The target was a Rieske domain-containing protein from Pseudomonadota.

Target sequence: MSDYQAAAPLDQITPGQVHAVAFAGHMIGLTLLADGSPRAFQSLCPHDKANLAGGRIEGCTLHCPRHFARFDLDDGAVSAGWRIDDLKIYPARISAGQVEVDAAAVRANPPEGRKTVWIMG

Starting antibody Fv, numbered sequentially along each chain: VH: EVQLVESGGGLVQPGGSLRLSCAASGFTFSTYLMNWVRQAPGKGLEWVSYIYSDGSQKYYADSVKGRFTISRDNAKNSLYLQMNSLRAEDTAVYYCARFVTYTTIGGKKSEGDYWGQGTLVTVSS VL: DIVMTQSPLSLPVTPGEPASISCRSSQSLLAAKILNLLDWYLQKPGQSPQLLIYLAKRRASGVPDRFSGSGSGTDFTLKISRVEAEDVGVYYCMQTYTGSTFGQGTRLEIK

Predicted starting complex, target first:
Amino acid sequence: MSDYQAAAPLDQITPGQVHAVAFAGHMIGLTLLADGSPRAFQSLCPHDKANLAGGRIEGCTLHCPRHFARFDLDDGAVSAGWRIDDLKIYPARISAGQVEVDAAAVRANPPEGRKTVWIMG
Amino acid sequence: EVQLVESGGGLVQPGGSLRLSCAASGFTFSTYLMNWVRQAPGKGLEWVSYIYSDGSQKYYADSVKGRFTISRDNAKNSLYLQMNSLRAEDTAVYYCARFVTYTTIGGKKSEGDYWGQGTLVTVSS
Amino acid sequence: DIVMTQSPLSLPVTPGEPASISCRSSQSLLAAKILNLLDWYLQKPGQSPQLLIYLAKRRASGVPDRFSGSGSGTDFTLKISRVEAEDVGVYYCMQTYTGSTFGQGTRLEIK
């Protein structure tokens, strides 16, 4: 079940740039693609924990600023030739001048990773 | 099916108070910003107020600020409008509305807008 | 409050002909340099309003492609390429940049 909550006002977001925000007890990255589509993702590169706020966006691709791994902002897929996890992507939408993010998705798959594995469902 | 059903309208004297309710069903009410919009008989639409999904922020049109209070109870899937110090110009049909949202994640088309049928408030001596 | 001004307020149209409705805001509605927070609604006689266009130019689901929106910043236009009898009603622009505000409405009638 989704749990969309306001994450940032649109006027704080610059298209093509990563905007780090505190959301649902975590730090996540937000951006707008050139067509205005919102994207939300983990704030730290899955390979080296580089702060993705320093990253570059081209089209629907996020470039890690340290080692230049690339991630697809639709599904998080990492570029070929890298042995690292895909980027965690969170559902995002726009409502009344806000970027909203699914807080349930963030809690289920936190940017920092899970420290404790749940035994029961 | 998304449904929004307003209630609580009626006849009230100037200076009086009235509380409107909107019962929501068919969607996860707690995740949507909700609006009140009114329409005086024979006149255009006038936005009144909205409230964020968690109730954390509330906004009002200048015409009602200080007199009206929007609230919500997410456990009851209900939106409210407390109207105080009512004036003749507050006479209108009051609509509960969920405005459109826009998303590209998950492949779903943008969700539509949804409006109730309205409840009539008449302020007359 | 942001003031939304529509023109014309009354628009008689012959069926099959184009129609154009203008909306101007008292301040820019452009957010994040690329998103215009301006929606268009139609209220048909006896009905609740229904969304036609959001973000200035995007058609809502189920809206025919004869409807189009354009404009940026403070000046916006809704166009109907060929008016049909079912298009009768009052058209509103609405900003969502700060709170919301409707324009005065444009009554479209078949003559």

All structures and binding outcomes described here were predicted by computation, and none was measured.

## Variant 1: light-chain L37Y/R58K

The light-chain mutations L37Y/R58K had a large negative predicted effect relative to the starting design, which served as the first template. Light-chain L37, in CDR-L1, had packed against target L10, while light-chain R58, in CDR-L2, had only grazed target D35. The variant could not be placed on the target with confidence, so its contacts were unknown. A bulky tyrosine may have fitted poorly where two leucines had met, but the mutations were not tested separately. Both were discarded.

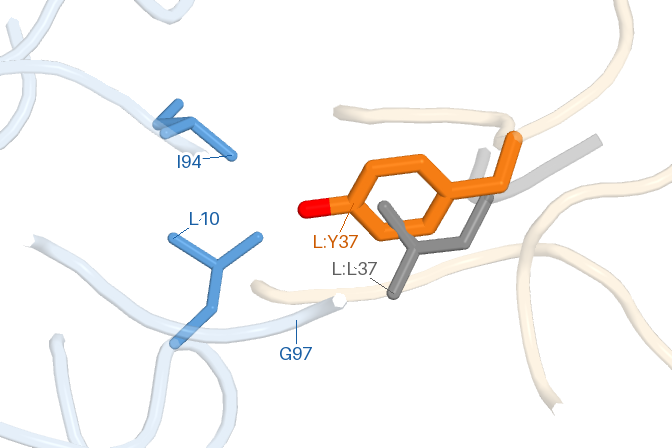
Light-chain L37Y is shown near target L10, I94 and G97, with the old side chain in gray, the new one in orange and target residues in blue. Dashes in these pictures mark polar contacts in a single prediction; the description keeps to bonds found in a majority of the models.

## Variant 2: heavy-chain D54Y/I105P and light-chain L37K

Combining heavy-chain D54Y/I105P with light-chain L37K also had a strongly negative predicted effect, and the template was kept. Heavy-chain D54 had made marginal contact with target Q5, and heavy-chain I105 had no steady partner. No reliable binding arrangement emerged for the variant. Lysine would have brought a charge to the hydrophobic contact with target L10, and proline could have restricted the CDR-H3 backbone, so there was more than one plausible cause.

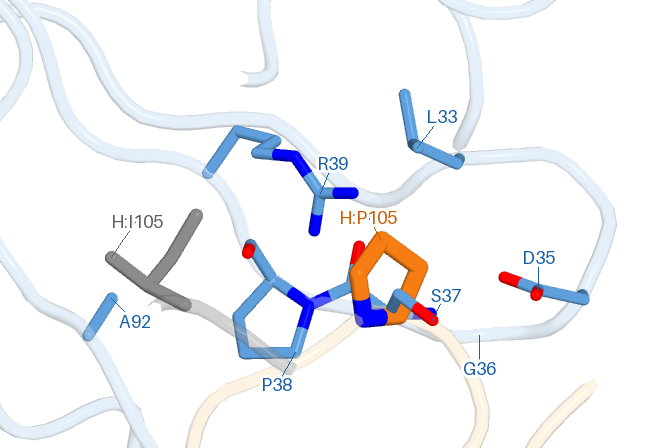
Heavy-chain I105P is shown near target S37, P38, R39 and A92, with the variant overlaid on the earlier design's pose.

## Variant 3: heavy-chain S53G/Y102L

For heavy-chain S53G/Y102L, the predicted effect was again strongly negative. In the template, heavy-chain S53 hydrogen-bonded to target Q5, and heavy-chain Y102 both packed against target I94 and formed a backbone-to-backbone hydrogen bond with it. Glycine removed the serine hydroxyl. Leucine could in principle have kept the backbone bond, but it lacked the broad face of an aromatic ring. The modelled complex was too uncertain to show which change mattered, and neither was kept.

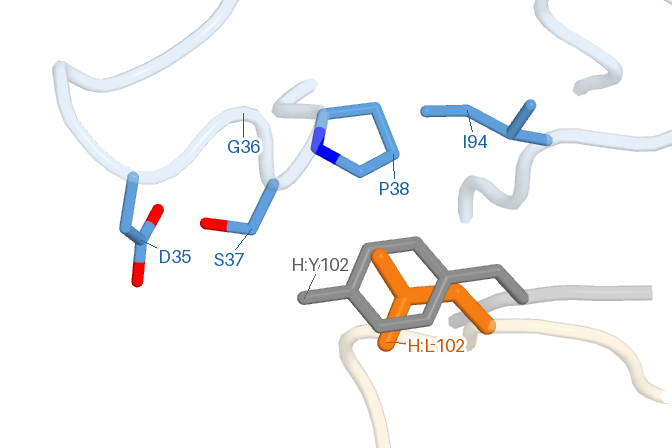
Heavy-chain Y102L is shown with target G36, S37, P38 and I94.

## Variant 4: light-chain L35M

The single mutation light-chain L35M had a negative predicted effect and was dropped. The leucine, in CDR-L1, had packed against target L10 and G36. Methionine kept the contact with L10 but exchanged G36 for target I94. Both side chains are hydrophobic, so the difference probably lay in shape: branched leucine seemed to fill this site better than the longer, more flexible methionine.

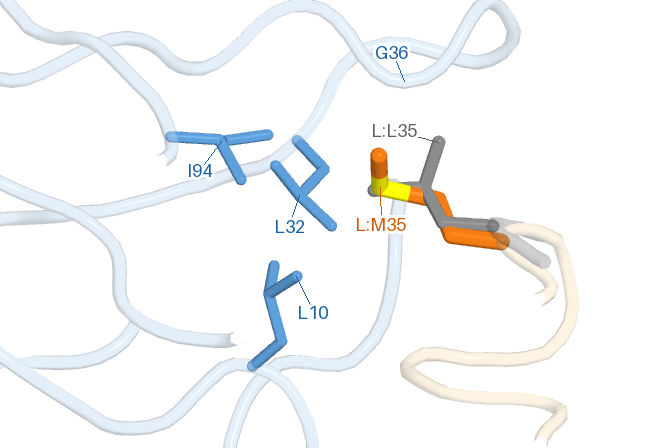
Light-chain L35M is shown among target L10, L32, G36 and I94.

## Variant 5: heavy-chain L33V/S53R/T101Q

A large negative predicted effect followed from heavy-chain L33V/S53R/T101Q, leaving the template unchanged. The original residues, one in each heavy-chain CDR, all touched the target: L33 packed against target A96, S53 hydrogen-bonded to target Q5, and T101 lay against target R93 and S95. The variant had no dependable modelled position. Valine may have been too short, or arginine and glutamine too long for sites that had held small side chains.

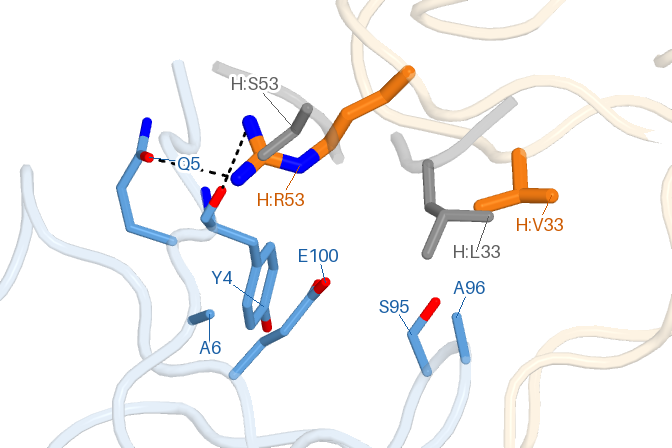
Heavy-chain S53R and L33V are shown near target Y4, Q5, A6 and A96.

## Variant 6: heavy-chain T103G/T104G and light-chain T96N

Heavy-chain T103G/T104G together with light-chain T96N had a positive predicted effect. Heavy-chain T103 had packed against target R93, whereas the glycine only brushed target P38, A92 and R93. Its neighbor, heavy-chain 104, traded a faint contact with target S37 for a backbone-to-backbone hydrogen bond with target A92. In CDR-L3, light-chain N96 packed against target A96, which the threonine had scarcely reached.

Glycine permits backbone angles that branched threonine disfavors, so the pair may have let CDR-H3 settle along the target strand containing A92 and I94. The individual contributions were not separated, and all three mutations entered the new template.

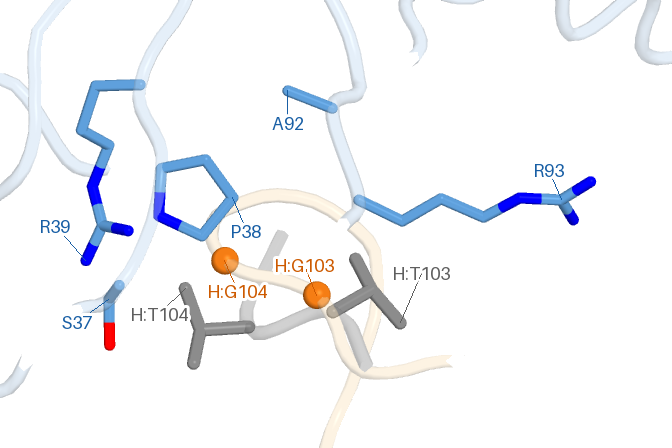
Heavy-chain T103G and T104G are shown beside target S37, P38, A92 and R93.

## Variant 7: heavy-chain L33R/Y50N and light-chain A32F

The predicted effect of heavy-chain L33R/Y50N with light-chain A32F was strongly negative, and the variant was set aside. Heavy-chain L33 and Y50 had both packed against target A96, a nonpolar contact that arginine and asparagine would be expected to suit poorly. Light-chain A32 had been loosely surrounded by target L10, D11, I13, P15 and L32, where a phenyl ring may not have had room. Without a trustworthy model of the complex, these explanations remained conjecture.

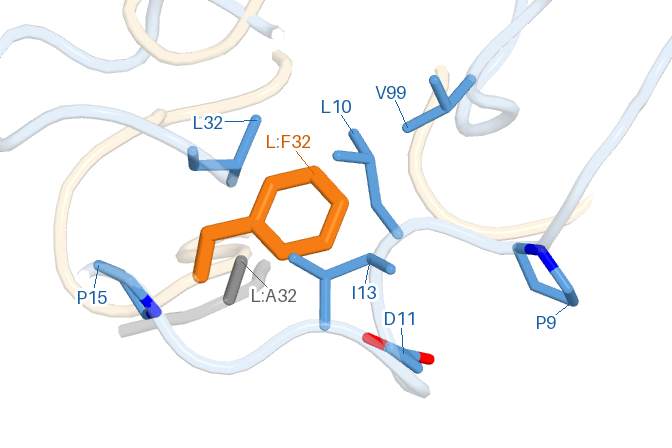
Light-chain A32F is shown near target L10, D11, I13, P15 and L32, with the variant overlaid on the earlier design's pose.

## Variant 8: heavy-chain T31S

Heavy-chain T31S, on its own, had a positive predicted effect. The threonine, in CDR-H1, had packed against target D3 and hydrogen-bonded through its backbone to target R93. Serine preserved that bond, packed against target Y4, and formed hydrogen bonds to the backbone of target S2, D3 and Y4 and to the S2 side chain. Elsewhere, heavy-chain E111 gained a salt bridge with target R93.

Removing a methyl group apparently let the hydroxyl nestle against the target's N-terminal segment, whose exposed backbone offered hydrogen-bonding partners. The variant became the template.

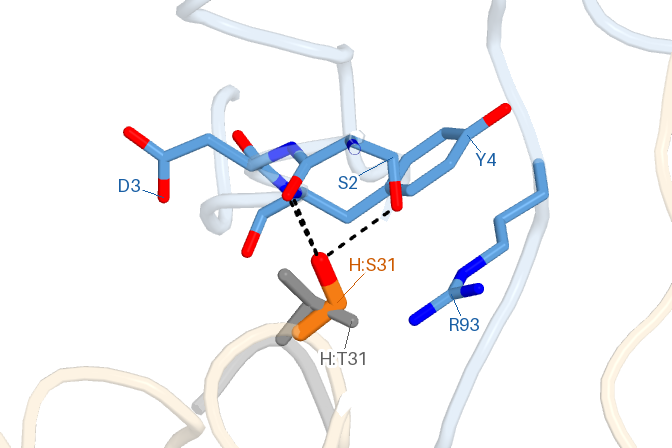
Heavy-chain T31S is shown with target S2, D3, Y4 and R93.

## Variant 9: heavy-chain Y32H

The predicted effect of heavy-chain Y32H was neutral, so the tyrosine stayed. It had packed against target R93, which the smaller histidine ring hardly reached. Heavy-chain L33 also lost its contact with target A96, while light-chain A32 came to pack against target L10. Either these changes offset one another or the tyrosine contact had contributed little.

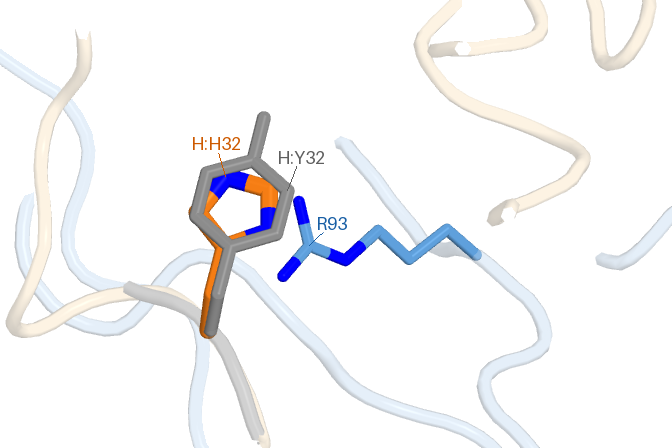
Heavy-chain Y32H is shown next to target R93.

## Variant 10: heavy-chain Y52L/G106R and light-chain N96T

Heavy-chain Y52L/G106R with light-chain N96T made no appreciable predicted difference and was not adopted. Heavy-chain Y52, in CDR-H2, had packed against target A6 and Q98 and hydrogen-bonded to Q98, but leucine only skimmed them. Heavy-chain 106 had no steady partner as glycine or arginine, and light-chain 96 still packed against target A96 after reverting to threonine. The salt bridge from heavy-chain E111 disappeared, and light-chain A32 gained packing against target L10.

Neither the lost polar contacts nor the light-chain asparagine therefore seemed essential, although compensation among the mutations remained possible.

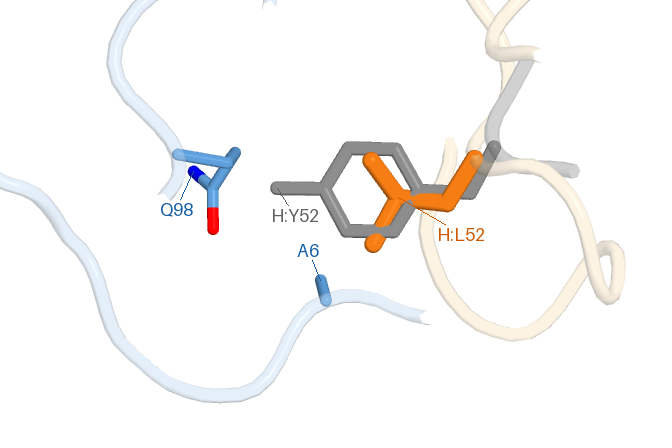
Heavy-chain Y52L is shown with target A6 and Q98.

## Variant 11: heavy-chain T101Y and light-chain R58S

Pairing heavy-chain T101Y with light-chain R58S produced a negative predicted effect, and the template stood. The tyrosine extended the packing at heavy-chain 101 from target R93 to S95 and E100. However, light-chain R58 had by now been hydrogen-bonding to the backbone of target D35, and the short serine made no steady contact. Heavy-chain S31 also lost its bond to the target D3 backbone, and heavy-chain L33 left target A96. The larger ring may have displaced neighboring contacts, or the arginine may simply have been missed.

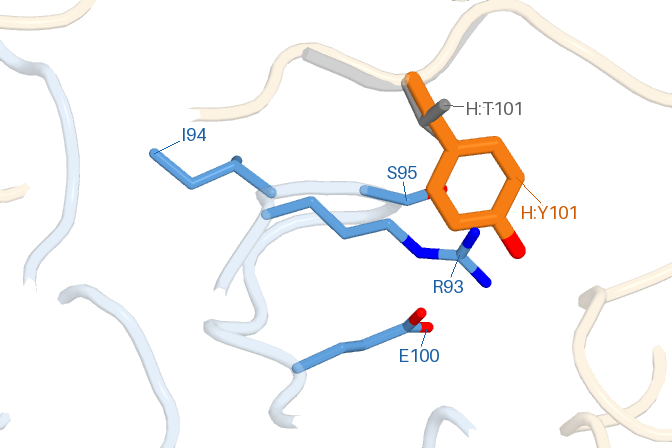
Heavy-chain T101Y is shown with target R93, I94, S95 and E100.

## Variant 12: heavy-chain S31Y/Y102F and light-chain Y97V

Heavy-chain S31Y/Y102F plus light-chain Y97V had a large negative predicted effect, and none was carried forward. Tyrosine at heavy-chain 31 packed against target M1 and S2 and retained bonds to the S2 backbone and to target R93, but lost those to D3 and Y4. Heavy-chain F102 kept the backbone bond with target I94 while its packing moved to target S37. Light-chain V97 lost the tyrosine's slight contact with target D11.

Light-chain A32 gained packing against target L10, but heavy-chain L33 lost target A96, and heavy-chain Y52 lost target A6 and its bond to Q98. This spread of losses suggested that the heavy chain had shifted, perhaps to accommodate the ring at position 31.

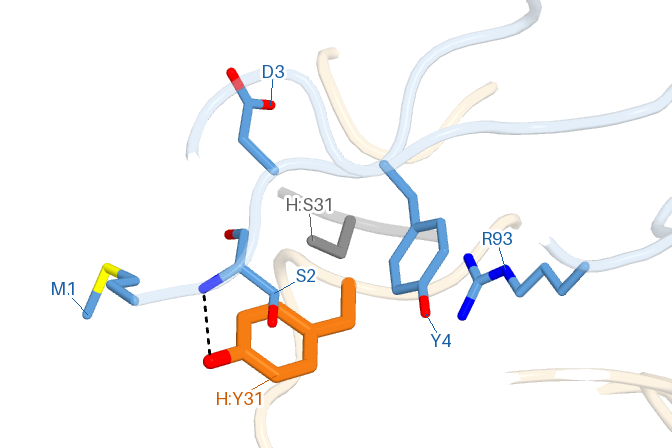
Heavy-chain S31Y is shown with target M1, S2, D3, Y4 and R93.

## Variant 13: heavy-chain Y50E

With heavy-chain Y50E, the predicted effect was negligible, and the template was retained. The tyrosine had packed against target A96, whereas glutamate found no steady partner. Light-chain A32 again gained packing against target L10. Tolerance of such a different side chain implied that heavy-chain 50 was peripheral, and that changing it was probably not the main problem in variant 7.

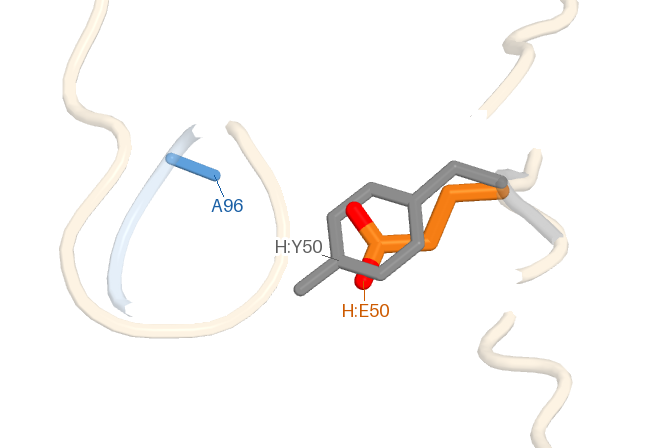
Heavy-chain Y50E is shown near target A96.

## Variant 14: heavy-chain S31N/G104K and light-chain Y97R

The predicted effect was negative for heavy-chain S31N/G104K with light-chain Y97R, so the variant was not kept. Heavy-chain N31 reproduced most of the serine's hydrogen bonds, though not the one to the target S2 backbone. Heavy-chain K104 formed a salt bridge with target D74, but lay close to the positive charge of target R39 and lacked the glycine's backbone bond with target A92. Light-chain R97 formed a salt bridge with target D11, and light-chain A32 packed against target L10, while heavy-chain E111 lost its bridge to target R93.

Exposed salt bridges often contribute little because water competes for the charges. Here they may have been outweighed by repulsion and lost hydrogen bonds.

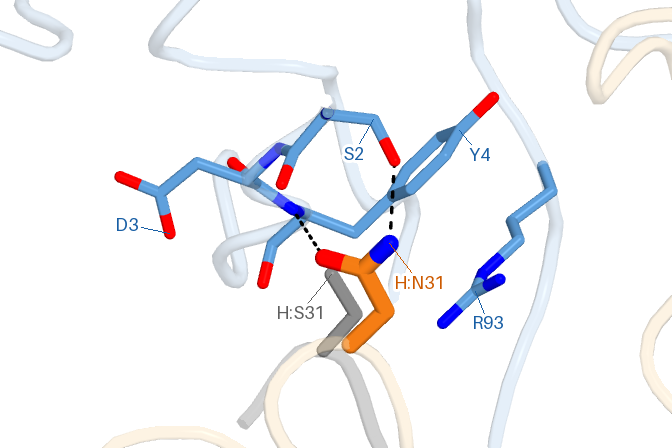
Heavy-chain S31N is shown with target S2, D3, Y4 and R93.

## Variant 15: heavy-chain S30R/Y52F

Heavy-chain S30R/Y52F had a positive predicted effect, and both mutations were kept. Heavy-chain S30 had only grazed target Y4, but the longer arginine hydrogen-bonded to the backbone of target M1 and S2. Heavy-chain F52 gave up the hydrogen bond to target Q98 while keeping the ring's packing against A6 and Q98. Light-chain A32 packed against target L10, as it had in several variants that brought no gain. Further bonding to the target's N-terminus was a plausible source of the improvement, although neither mutation was tested alone.

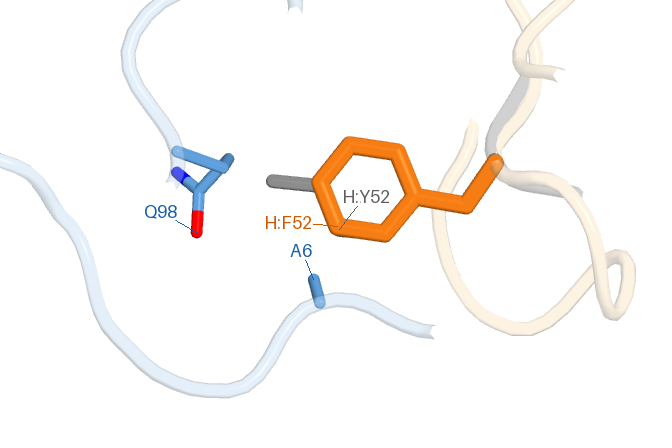
Heavy-chain Y52F is shown with target A6 and Q98.

## The final design

Variant 15 was the best design overall, with a confidently modelled interface and a large positive predicted effect relative to the start. It carried heavy-chain S30R/T31S/Y52F/T103G/T104G and light-chain T96N.

Final sequences: VH: EVQLVESGGGLVQPGGSLRLSCAASGFTFRSYLMNWVRQAPGKGLEWVSYIFSDGSQKYYADSVKGRFTISRDNAKNSLYLQMNSLRAEDTAVYYCARFVTYGGIGGKKSEGDYWGQGTLVTVSS VL: DIVMTQSPLSLPVTPGEPASISCRSSQSLLAAKILNLLDWYLQKPGQSPQLLIYLAKRRASGVPDRFSGSGSGTDFTLKISRVEAEDVGVYYCMQNYTGSTFGQGTRLEIK

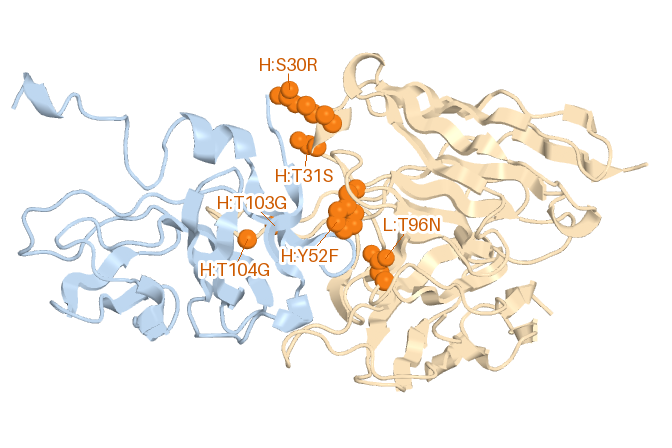
The final complex is shown with the target in pale blue, the binder in pale orange and the side chains that differ from the start as orange spheres.

## What the predictions favored

At the target's N-terminus, M1 to Y4, the predictions favored hydrogen bonds to the backbone. Serine at heavy-chain 31 was the only improvement traced to a single mutation, and the long arginine at heavy-chain 30 extended this network. Along target A92 to I94, they favored backbone pairing with CDR-H3, in designs with tyrosine at heavy-chain 102 and glycines at 103 and 104. Around target L10, the preferred designs had compact nonpolar side chains: alanines at light-chain 31 and 32, and leucines at 35 and 37. The best design also placed a phenyl ring at heavy-chain 52 against target A6 and Q98, leucine at heavy-chain 33 against target A96, and arginine at light-chain 58 within reach of the target D35 backbone.

Heavy-chain 32 and 50 each tolerated a substitution, whereas methionine at light-chain 35 was disfavored. The predictions also argued against larger side chains at heavy-chain 31 and 101, bulk or charge facing target L10, and a positive charge near target R39, although these appeared only in combined mutations. Overall, they favored close fit and backbone hydrogen bonding over added bulk or new salt bridges.